# Minibinder design against an Acidobacteriota DUF4388 domain-containing protein

The target was a DUF4388 domain-containing protein from an Acidobacteriota bacterium, possibly a single domain of it.

Target sequence: MELTPAQAAVLERFLKAGFKFVTLEHVERYLAIEKDGFVALLDPSDGRLNLFGQAGYRMGRGIGMLVESRAGKSFVWKSESVPATPQLVAAYEEFKAEVRGLLQPSRQ

Starting minibinder: MKSFKEMSAKELKKLAKKFIKKLRKDIKKQDPETRNEFSLYLKILETAVKNRNMSDKESIRELFIFVVKVLIKTGSKSKKELKALKKLYKELKK

This is the structural model for those sequences.
């Protein structure tokens, strides 16, 4: 995959913040980044990097999406689920905020 | 080997290009996941080496350090490869 200078600069910020690239099933069109078990997909198709969809929780080679039921919140992928404790939900929200911040240029 | 403080930006870029070339050869023998992930880290370094100002030696050095650090922590590596990466990391940080 060829990177524009703008894309490389954004990915450098993620790298320095402790993110890593991961390979996931059925998401080869996107760059998958992970930190602390959470995953976000970045769409590189326009020469920039844009957040694709919602962040999730890595479950094997897939992405568990946060869902809510009468029993509480869980990350769910196919037939698998992981209970989303309050601590895990807080970490998930922190991850999302960090990703969005790193996608925006720093203020001068 | 010459310390990175003593290297010119041109010498540092040459070292980075040699590192990228060698590691691309080495990762061809790895599983597809490792190849894909390592390729992305190397591409970030390569893009910086190609596009950054020659006077910005410290910026290139810092990125090189972070890439080596990530490669040490990422994927499966032989004992020999890990030792070489740790040695390079120490030399870059000096």
């Amino acid at each position: 995959m060829e990177l524009t200078p703008a894309q490389a600069a954004v990915l450098e910020r993620f790298l320095k913040a402790g993110f890593k690239f991961v390979t996931l099933e059925h998401v080869e069109r996107y760059l998958a980044i992970e930190k602390d078990g959470f995953v976000a997909l970045l769409d590189p198709s326009d020469g920039r990097l844009n957040l694709f969809g919602q962040a999730g929780y890595r479950m094997g080679r897939g992405i568990g999406m946060l869902v809510e039921s009468r029993a509480g919140k869980s990350f769910v992928w196919k037939s698998e689920s992981v209970p989303a404790t309050p601590q895990l939900v807080a970490a998930y929200e922190e991850f999302k905020a960090e990703v969005r911040g790193l996608l925006q240029p720093s203020r001068q | 080997m010459k310390s990175f403080k003593e290297m010119s930006a041109k010498e540092l870029k040459k070292l980075a290009k040699k590192f990228i070339k060698k590691l691309r050869k080495d990762i061809k023998k790895q599983d597809p996941e490792t190849r894909n992930e390592f390729s992305l880290y190397l591409k970030i370094l390569e893009t910086a080496v190609k596009n950054r100002n020659m006077s910005d030696k410290e910026s290139i050095r810092e990125l090189f350090i972070f890439v080596v650090k990530v490669l040490i922590k990422t994927g499966s590596k032989s004992k020999k490869e890990l030792k070489a990466l740790k040695k390079l990391y120490k030399e870059l940080k000096k």

All structures and binding changes described here were predicted by a computational model rather than observed in experiments.

1. The starting design served as the first reference, the best design so far against which each mutant was compared. L40→G replaced a leucine in the binder's second helix that rested against target F21 and L31. The mutant was predicted to bind more weakly and was not kept. It could not be placed reliably on the target, so its contacts were unknown. Glycine probably left the hydrophobic patch uncovered, and it also tends to destabilize helices.

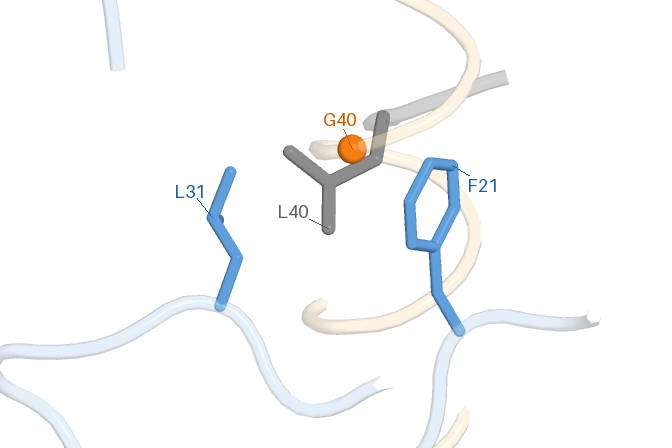
L40→G near target F21 and L31, with the mutant overlaid on the earlier design's pose, the old side chain in gray, the new in orange and target residues in blue. Throughout, dashed lines are the polar contacts of just the one model drawn; only those that persist from model to model count as bonds in the text.

2. Y41→F changed the neighboring tyrosine, which lay against target L15 and F21 and formed a hydrogen bond with the F21 backbone. Predicted binding was reduced, and the reference stood. The mutant's position on the target was uncertain. Since phenylalanine lacks only the hydroxyl, the likely cause was loss of the hydrogen bond, which could hold the ring in place.

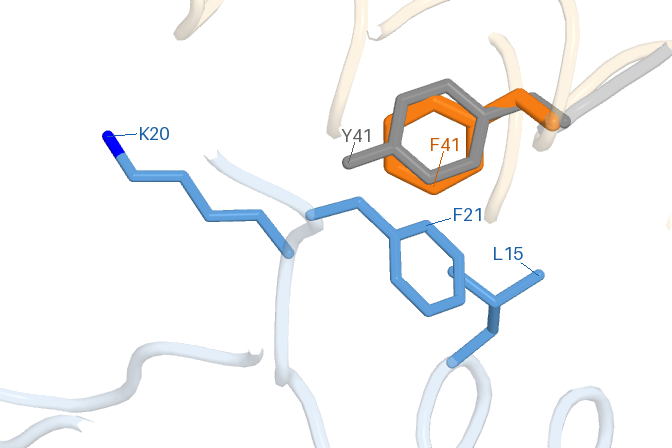
Y41→F with target L15, K20 and F21.

3. K43→Q replaced a helix 2 lysine that formed a salt bridge with target E2 and touched L3. The modelled interface improved, and this mutant became the reference. Q43 kept the L3 contact and hydrogen-bonded to the backbone of target M1 and L3, while binder I44 gained contacts with target L3 and A8. An amide can both donate and accept hydrogen bonds, which may have secured the target's N-terminal loop better than the salt bridge had.

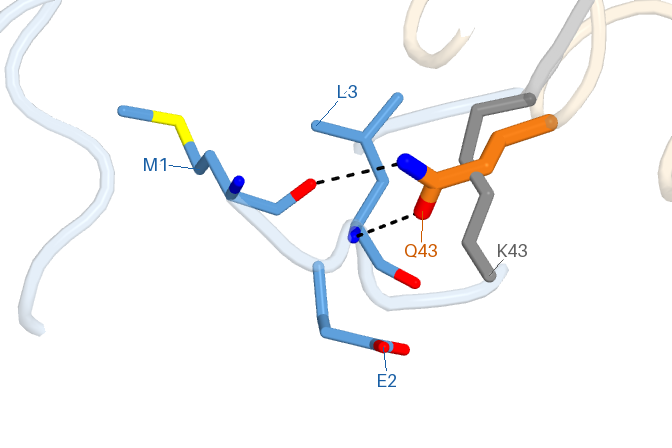
K43→Q beside target M1, E2 and L3.

4. One turn further along, T47→I altered a threonine that touched target A8. The mutant was expected to be a much stronger binder and took over as the reference. I47 reached both P5 and A8 at the start of a target helix. A larger, wholly nonpolar side chain presumably covered these small hydrophobic residues better than threonine with its hydroxyl.

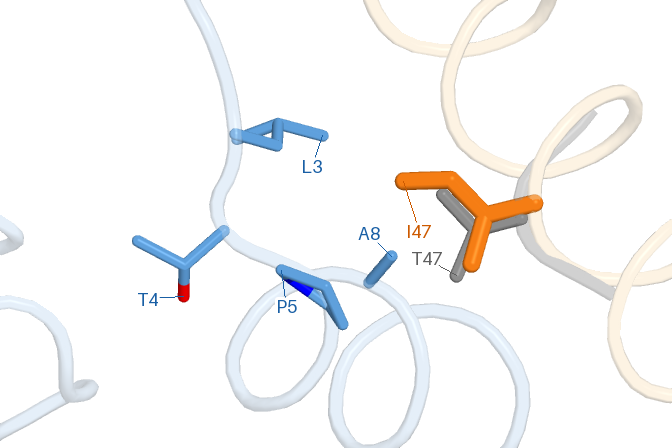
T47→I with target L3, T4, P5 and A8.

5. F66→V changed a phenylalanine in binder helix 3 that lay across target E12, L15 and K16. Predicted binding fell sharply, and the replacement was set aside. The model found no dependable binding arrangement. With these neighbors, valine may have been too small to fill the space left by the ring.

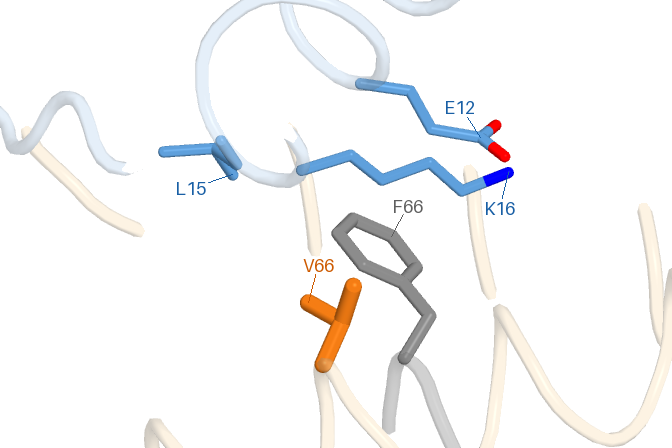
F66→V near target E12, L15 and K16, with the mutant overlaid on the earlier design's pose.

6. L40→F put an aromatic ring in place of the leucine, which by now contacted target L3 as well as F21 and L31. This mutant was predicted to bind far more weakly and was dropped. Its placement was also unreliable. Together with the glycine result, this suggested a site of limited size that leucine filled and a rigid ring overcrowded.

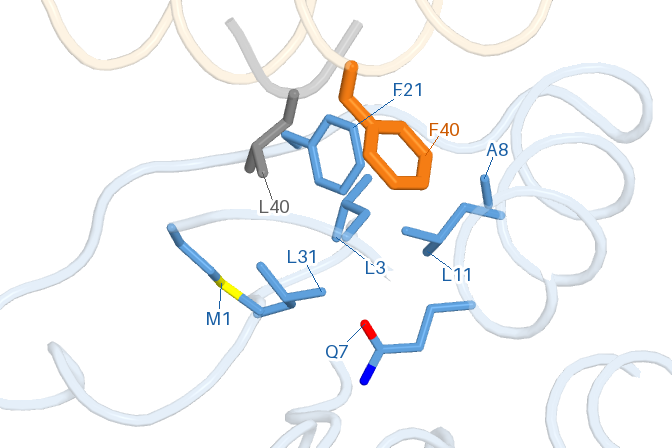
L40→F among target M1, L3, Q7, A8, L11, F21 and L31, with the mutant overlaid on the earlier design's pose.

7. A48→R in helix 2 was combined with F66→V and K73→E in helix 3. A48 had only grazed target E12, F66 had covered E12, L15 and K16, and K73 had brushed G18 and F19. The mutant was predicted to bind more tightly, so all three replacements entered the reference. R48 formed a salt bridge with target E12, despite lying near the like charge of K16. V66 touched target L15, and E73 made no lasting contact. Elsewhere, binder R52 gave up its bridge to E12 and its proximity to K16, and K69 lost a hydrogen bond to the K16 backbone. Binder E37 gained contacts with target V22 and the T23 backbone, and I47 reached L3. No single replacement could be credited, but the cost of F66→V evidently depended on context. Perhaps R48 took over the ring's hold around E12.

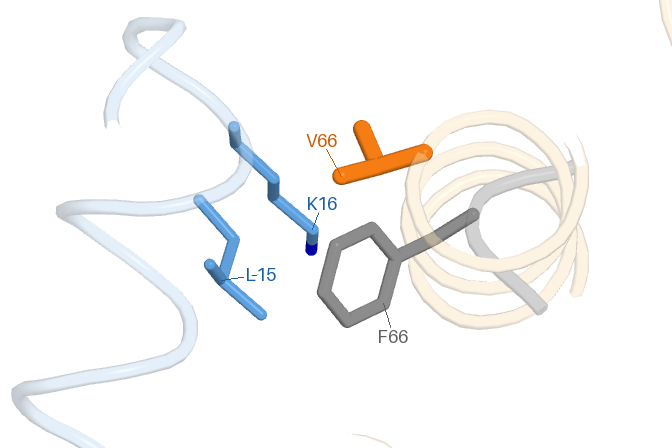
F66→V near target L15 and K16, with the old binder overlaid on the new pose.

8. Y41→A, E62→D and L88→F were made together. Y41 had supplied its contacts with target L15 and F21 and its backbone hydrogen bond, E62 in helix 3 had touched target K16, and L88 in helix 4 had no stable target contact. The modelled interface deteriorated greatly, and the reference was retained. A41 scarcely reached F21, and neither D62 nor F88 engaged the target. Binder S59 lost a hydrogen bond to target K16, while V70 gained contact with L15. Removing the tyrosine was a plausible cause, although the weakened hold on K16 may have contributed.

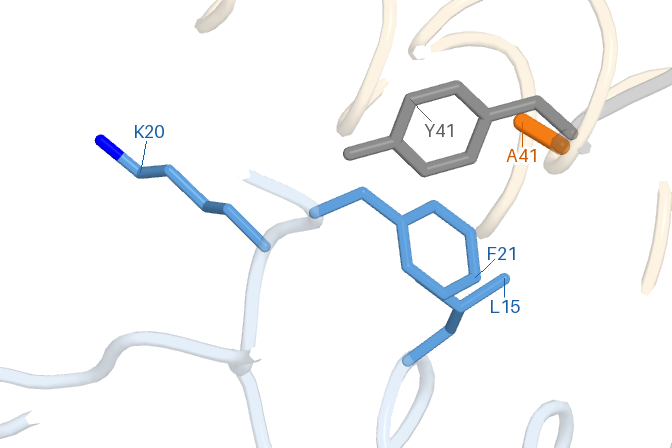
Y41→A with target L15, K20 and F21.

9. The next mutant carried E37→F, Y41→V and L63→S. In helix 2, E37 had touched target F21 and V22 and hydrogen-bonded to the side chain and backbone of T23, while Y41 had engaged L15 and F21. L63 in helix 3 had leaned on target E12. The combination was expected to be a weaker binder and was not adopted. F37 touched only F21, V41 made marginal contact with L15 and F21, and S63 hydrogen-bonded to E12. The salt bridge from binder E33 to target R61 disappeared, as did the contacts of L40 with target L31 and I44 with L3. New contacts from V66 and V70 apparently did not compensate. The lost hydrogen bonds to the target's F21–T23 loop probably mattered, but the three effects could not be separated.

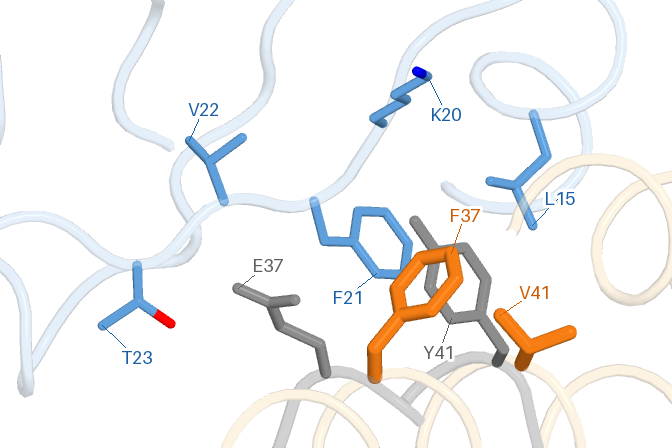
E37→F and Y41→V with target L15, K20, F21, V22 and T23.

10. L63→K placed a positive charge where the leucine had rested on target E12. Predicted binding was greatly reduced, so L63 stayed. K63 kept that contact and added a salt bridge to E12, but it also came close to target K16, and binder S59 lost its hydrogen bond to K16. With R48 already paired to E12, a second cation may have brought more repulsion and desolvation cost than attraction.

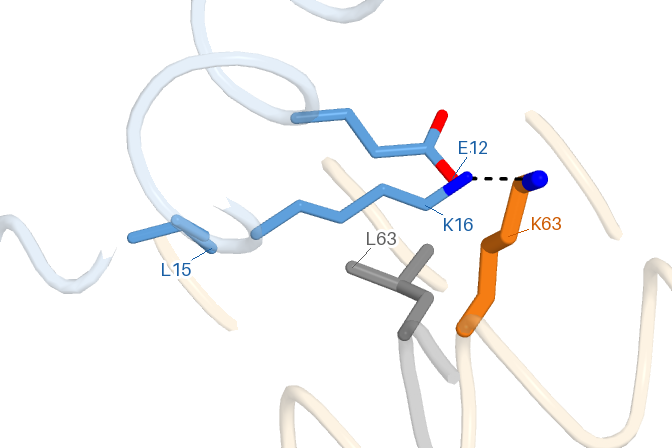
L63→K with target E12, L15 and K16.

11. R48→M substituted a long, neutral side chain for the arginine that bridged to target E12 and lay near K16. The mutant was predicted to bind much more weakly and was discarded. M48 had no persistent target contact, and binder I44 lost touch with target L3. Binder R52 resumed its bridge to E12, which suggested that a charge supplied from that loop was a poor substitute for one on helix 2.

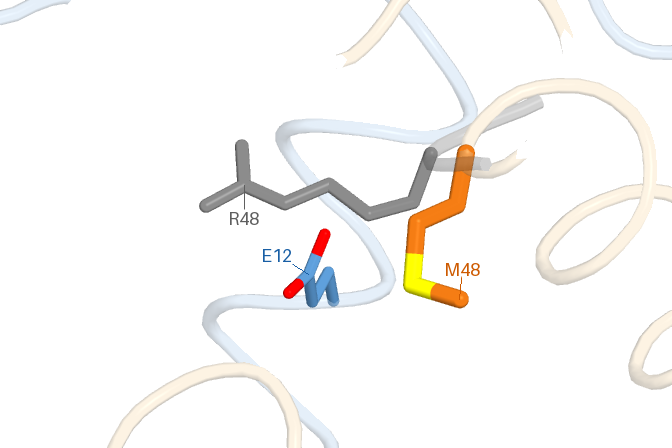
R48→M beside target E12.

12. I44→A was tried with S59→N and L63→F. I44 in helix 2 had contacted target L3, A8, L11, E12, L15 and F21. S59 in helix 3 had hydrogen-bonded to target K16 through both backbone and side chain, and L63 had touched E12. The modelled interface deteriorated markedly, and none of the three was kept. A44 only skimmed L3 and L11, N59 lost hold of the target, and binder L40 lost contact with target L31. F63 did reach L15 as well as E12, and V66 reached K16. A cavity at the center of the interface was a likely explanation, though it was not tested separately from the other changes.

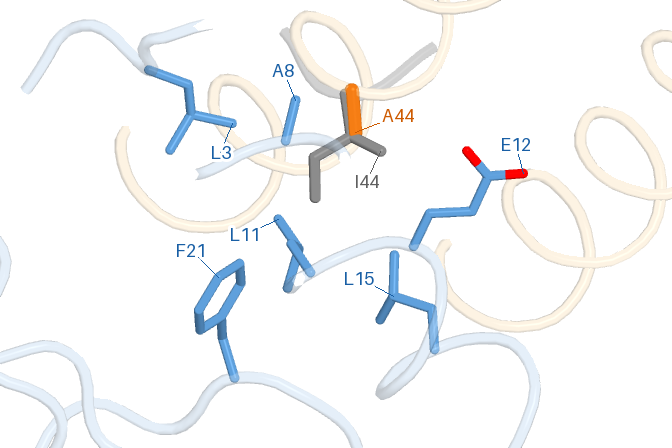
I44→A among target L3, A8, L11, E12, L15 and F21.

13. Q43→L replaced the glutamine that touched target L3 and hydrogen-bonded to the backbone of M1 and L3. A much weaker binder was predicted, and Q43 was retained. The model could not settle on a trustworthy complex. Leucine is similar in size but its side chain cannot form hydrogen bonds, so the result supported the idea that this position needed a polar partner for the target backbone.

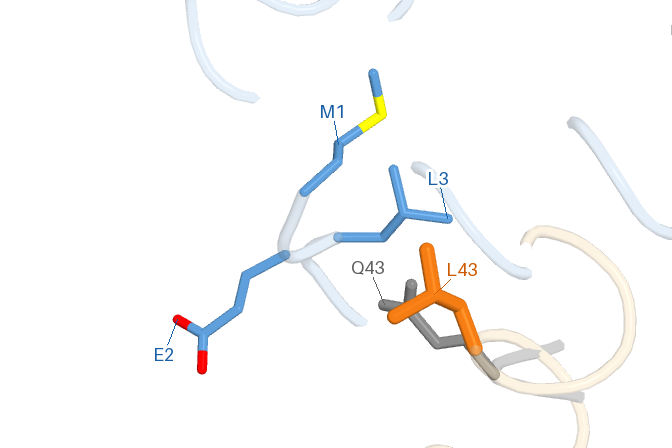
Q43→L beside target M1, E2 and L3.

14. E58→K reversed the charge of a helix 3 residue that had no stable contact with the target. Predicted binding was improved, making this mutant the reference. K58 did not engage the target either. Binder V66 gained contact with target K16, while E37 lost its contacts with F21 and V22. These shifts did not clearly explain the gain.

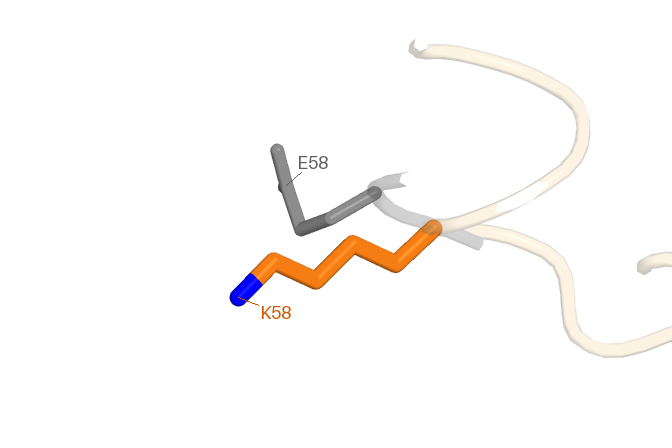
E58→K, with no target residue close enough to be drawn.

15. I44→V removed one carbon from the isoleucine that contacted target L3, L11, E12, L15 and F21. Predicted binding was essentially unchanged, and the reference kept I44. V44 still touched L11, E12 and L15 but no longer L3 or F21, while binder E37 regained target F21 and V22. A slightly smaller branched side chain seemed to preserve enough of the hydrophobic center.

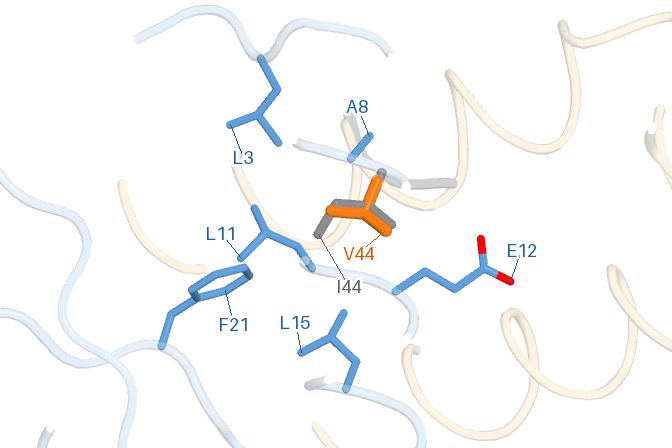
I44→V among target L3, A8, L11, E12, L15 and F21.

16. Y41→V, this time alone, replaced the tyrosine lying against target L15 and F21 and bonded to the F21 backbone. The mutant was predicted to bind more weakly and was not carried forward. V41 touched both residues but made no hydrogen bond. Binder R48 gained contacts with target A8 and A9 and moved away from K16, and E37 reached V22. As with phenylalanine, a purely hydrophobic side chain appeared insufficient here.

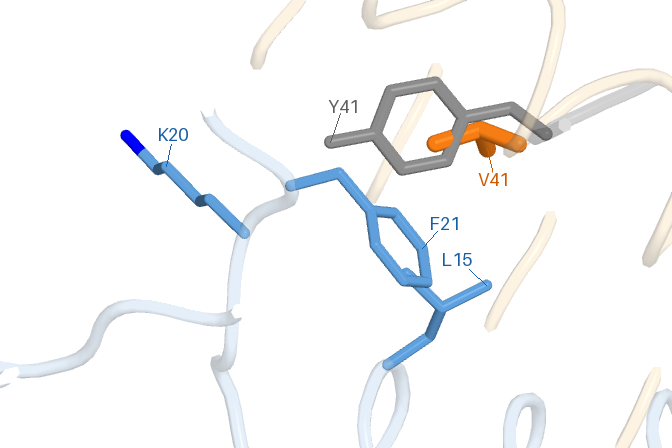
Y41→V with target L15, K20 and F21.

17. K87→E reversed a charge in helix 4, at a position with no lasting target contact. The modelled interface was about as good as before, and the reference stayed as it was. E87 likewise made no contact, which probably explained the lack of effect.

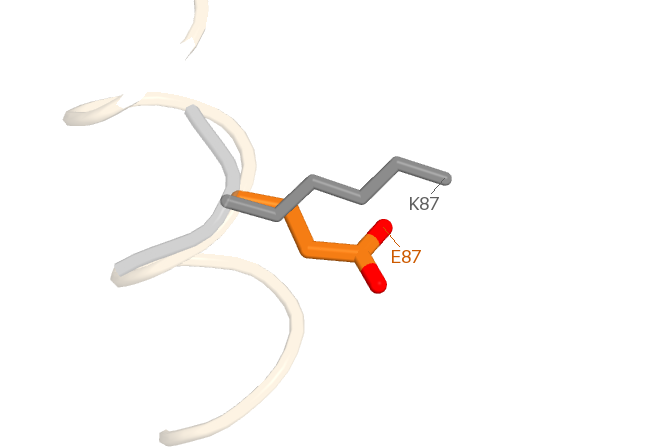
K87→E, with no target residue near enough to be shown.

18. E62→P changed a helix 3 glutamate that only lightly touched target K16. Predicted binding dropped steeply, and the mutant was rejected. P62 sat against K16 and binder R52 bridged to target E12, but I44 lost target L15 and L63 lost E12. Proline lacks the backbone NH that a helix uses for hydrogen bonding, so it may have distorted helix 3 and displaced neighboring contacts.

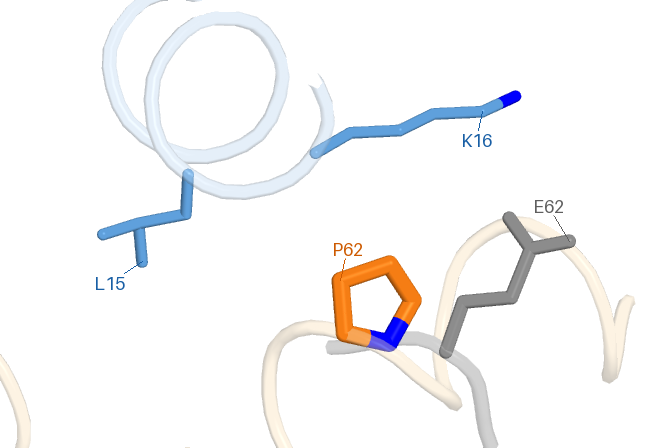
E62→P near target L15 and K16, with the old binder overlaid on the new pose.

The best design overall was mutant 14, which carried K43→Q, T47→I, A48→R, E58→K, F66→V and K73→E. It was predicted to bind far more tightly than the starting design, and its interface was modelled with confidence.

Final sequence: MKSFKEMSAKELKKLAKKFIKKLRKDIKKQDPETRNEFSLYLQILEIRVKNRNMSDKKSIRELFIVVVKVLIETGSKSKKELKALKKLYKELKK

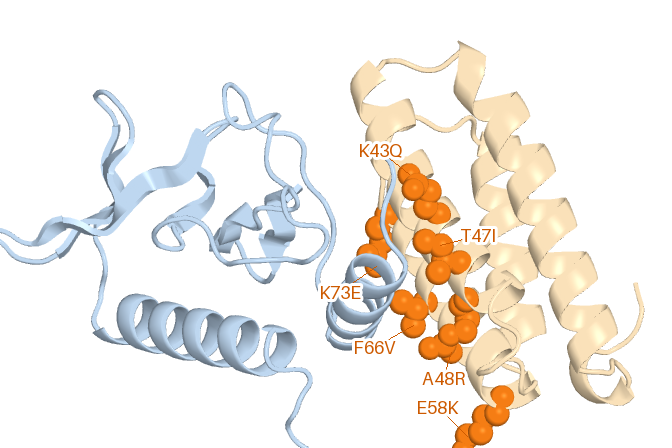
The whole final complex, with the target in pale blue, the binder in pale orange and side chains that differ from the start as orange spheres.

For this target, the predictions favored a binder whose helix 2 laid aliphatic side chains over the hydrophobic surface formed by target L3, P5, A8, L11, L15, F21 and L31. This meant leucine at binder position 40, isoleucine or valine at 44 and isoleucine at 47. Around that center they favored hydrogen bonds to the target's loop backbone, from Q43 to target M1 and L3 and from Y41 to target F21. Binder E37 bonded to target T23 and E33 paired with R61, though neither was tested alone. Target E12 was best met by an arginine at binder position 48, with helix 3 adding nonpolar contacts through L63 and V66. Valine at 66 was accepted only in the company of R48 and E73.

The predictions disfavored glycine or phenylalanine at binder position 40, purely hydrophobic side chains at 41, 43 or 48, a lysine at 63 close to target K16, and proline at 62. Alanine at 44 was also suspect, although it was tried only in combination.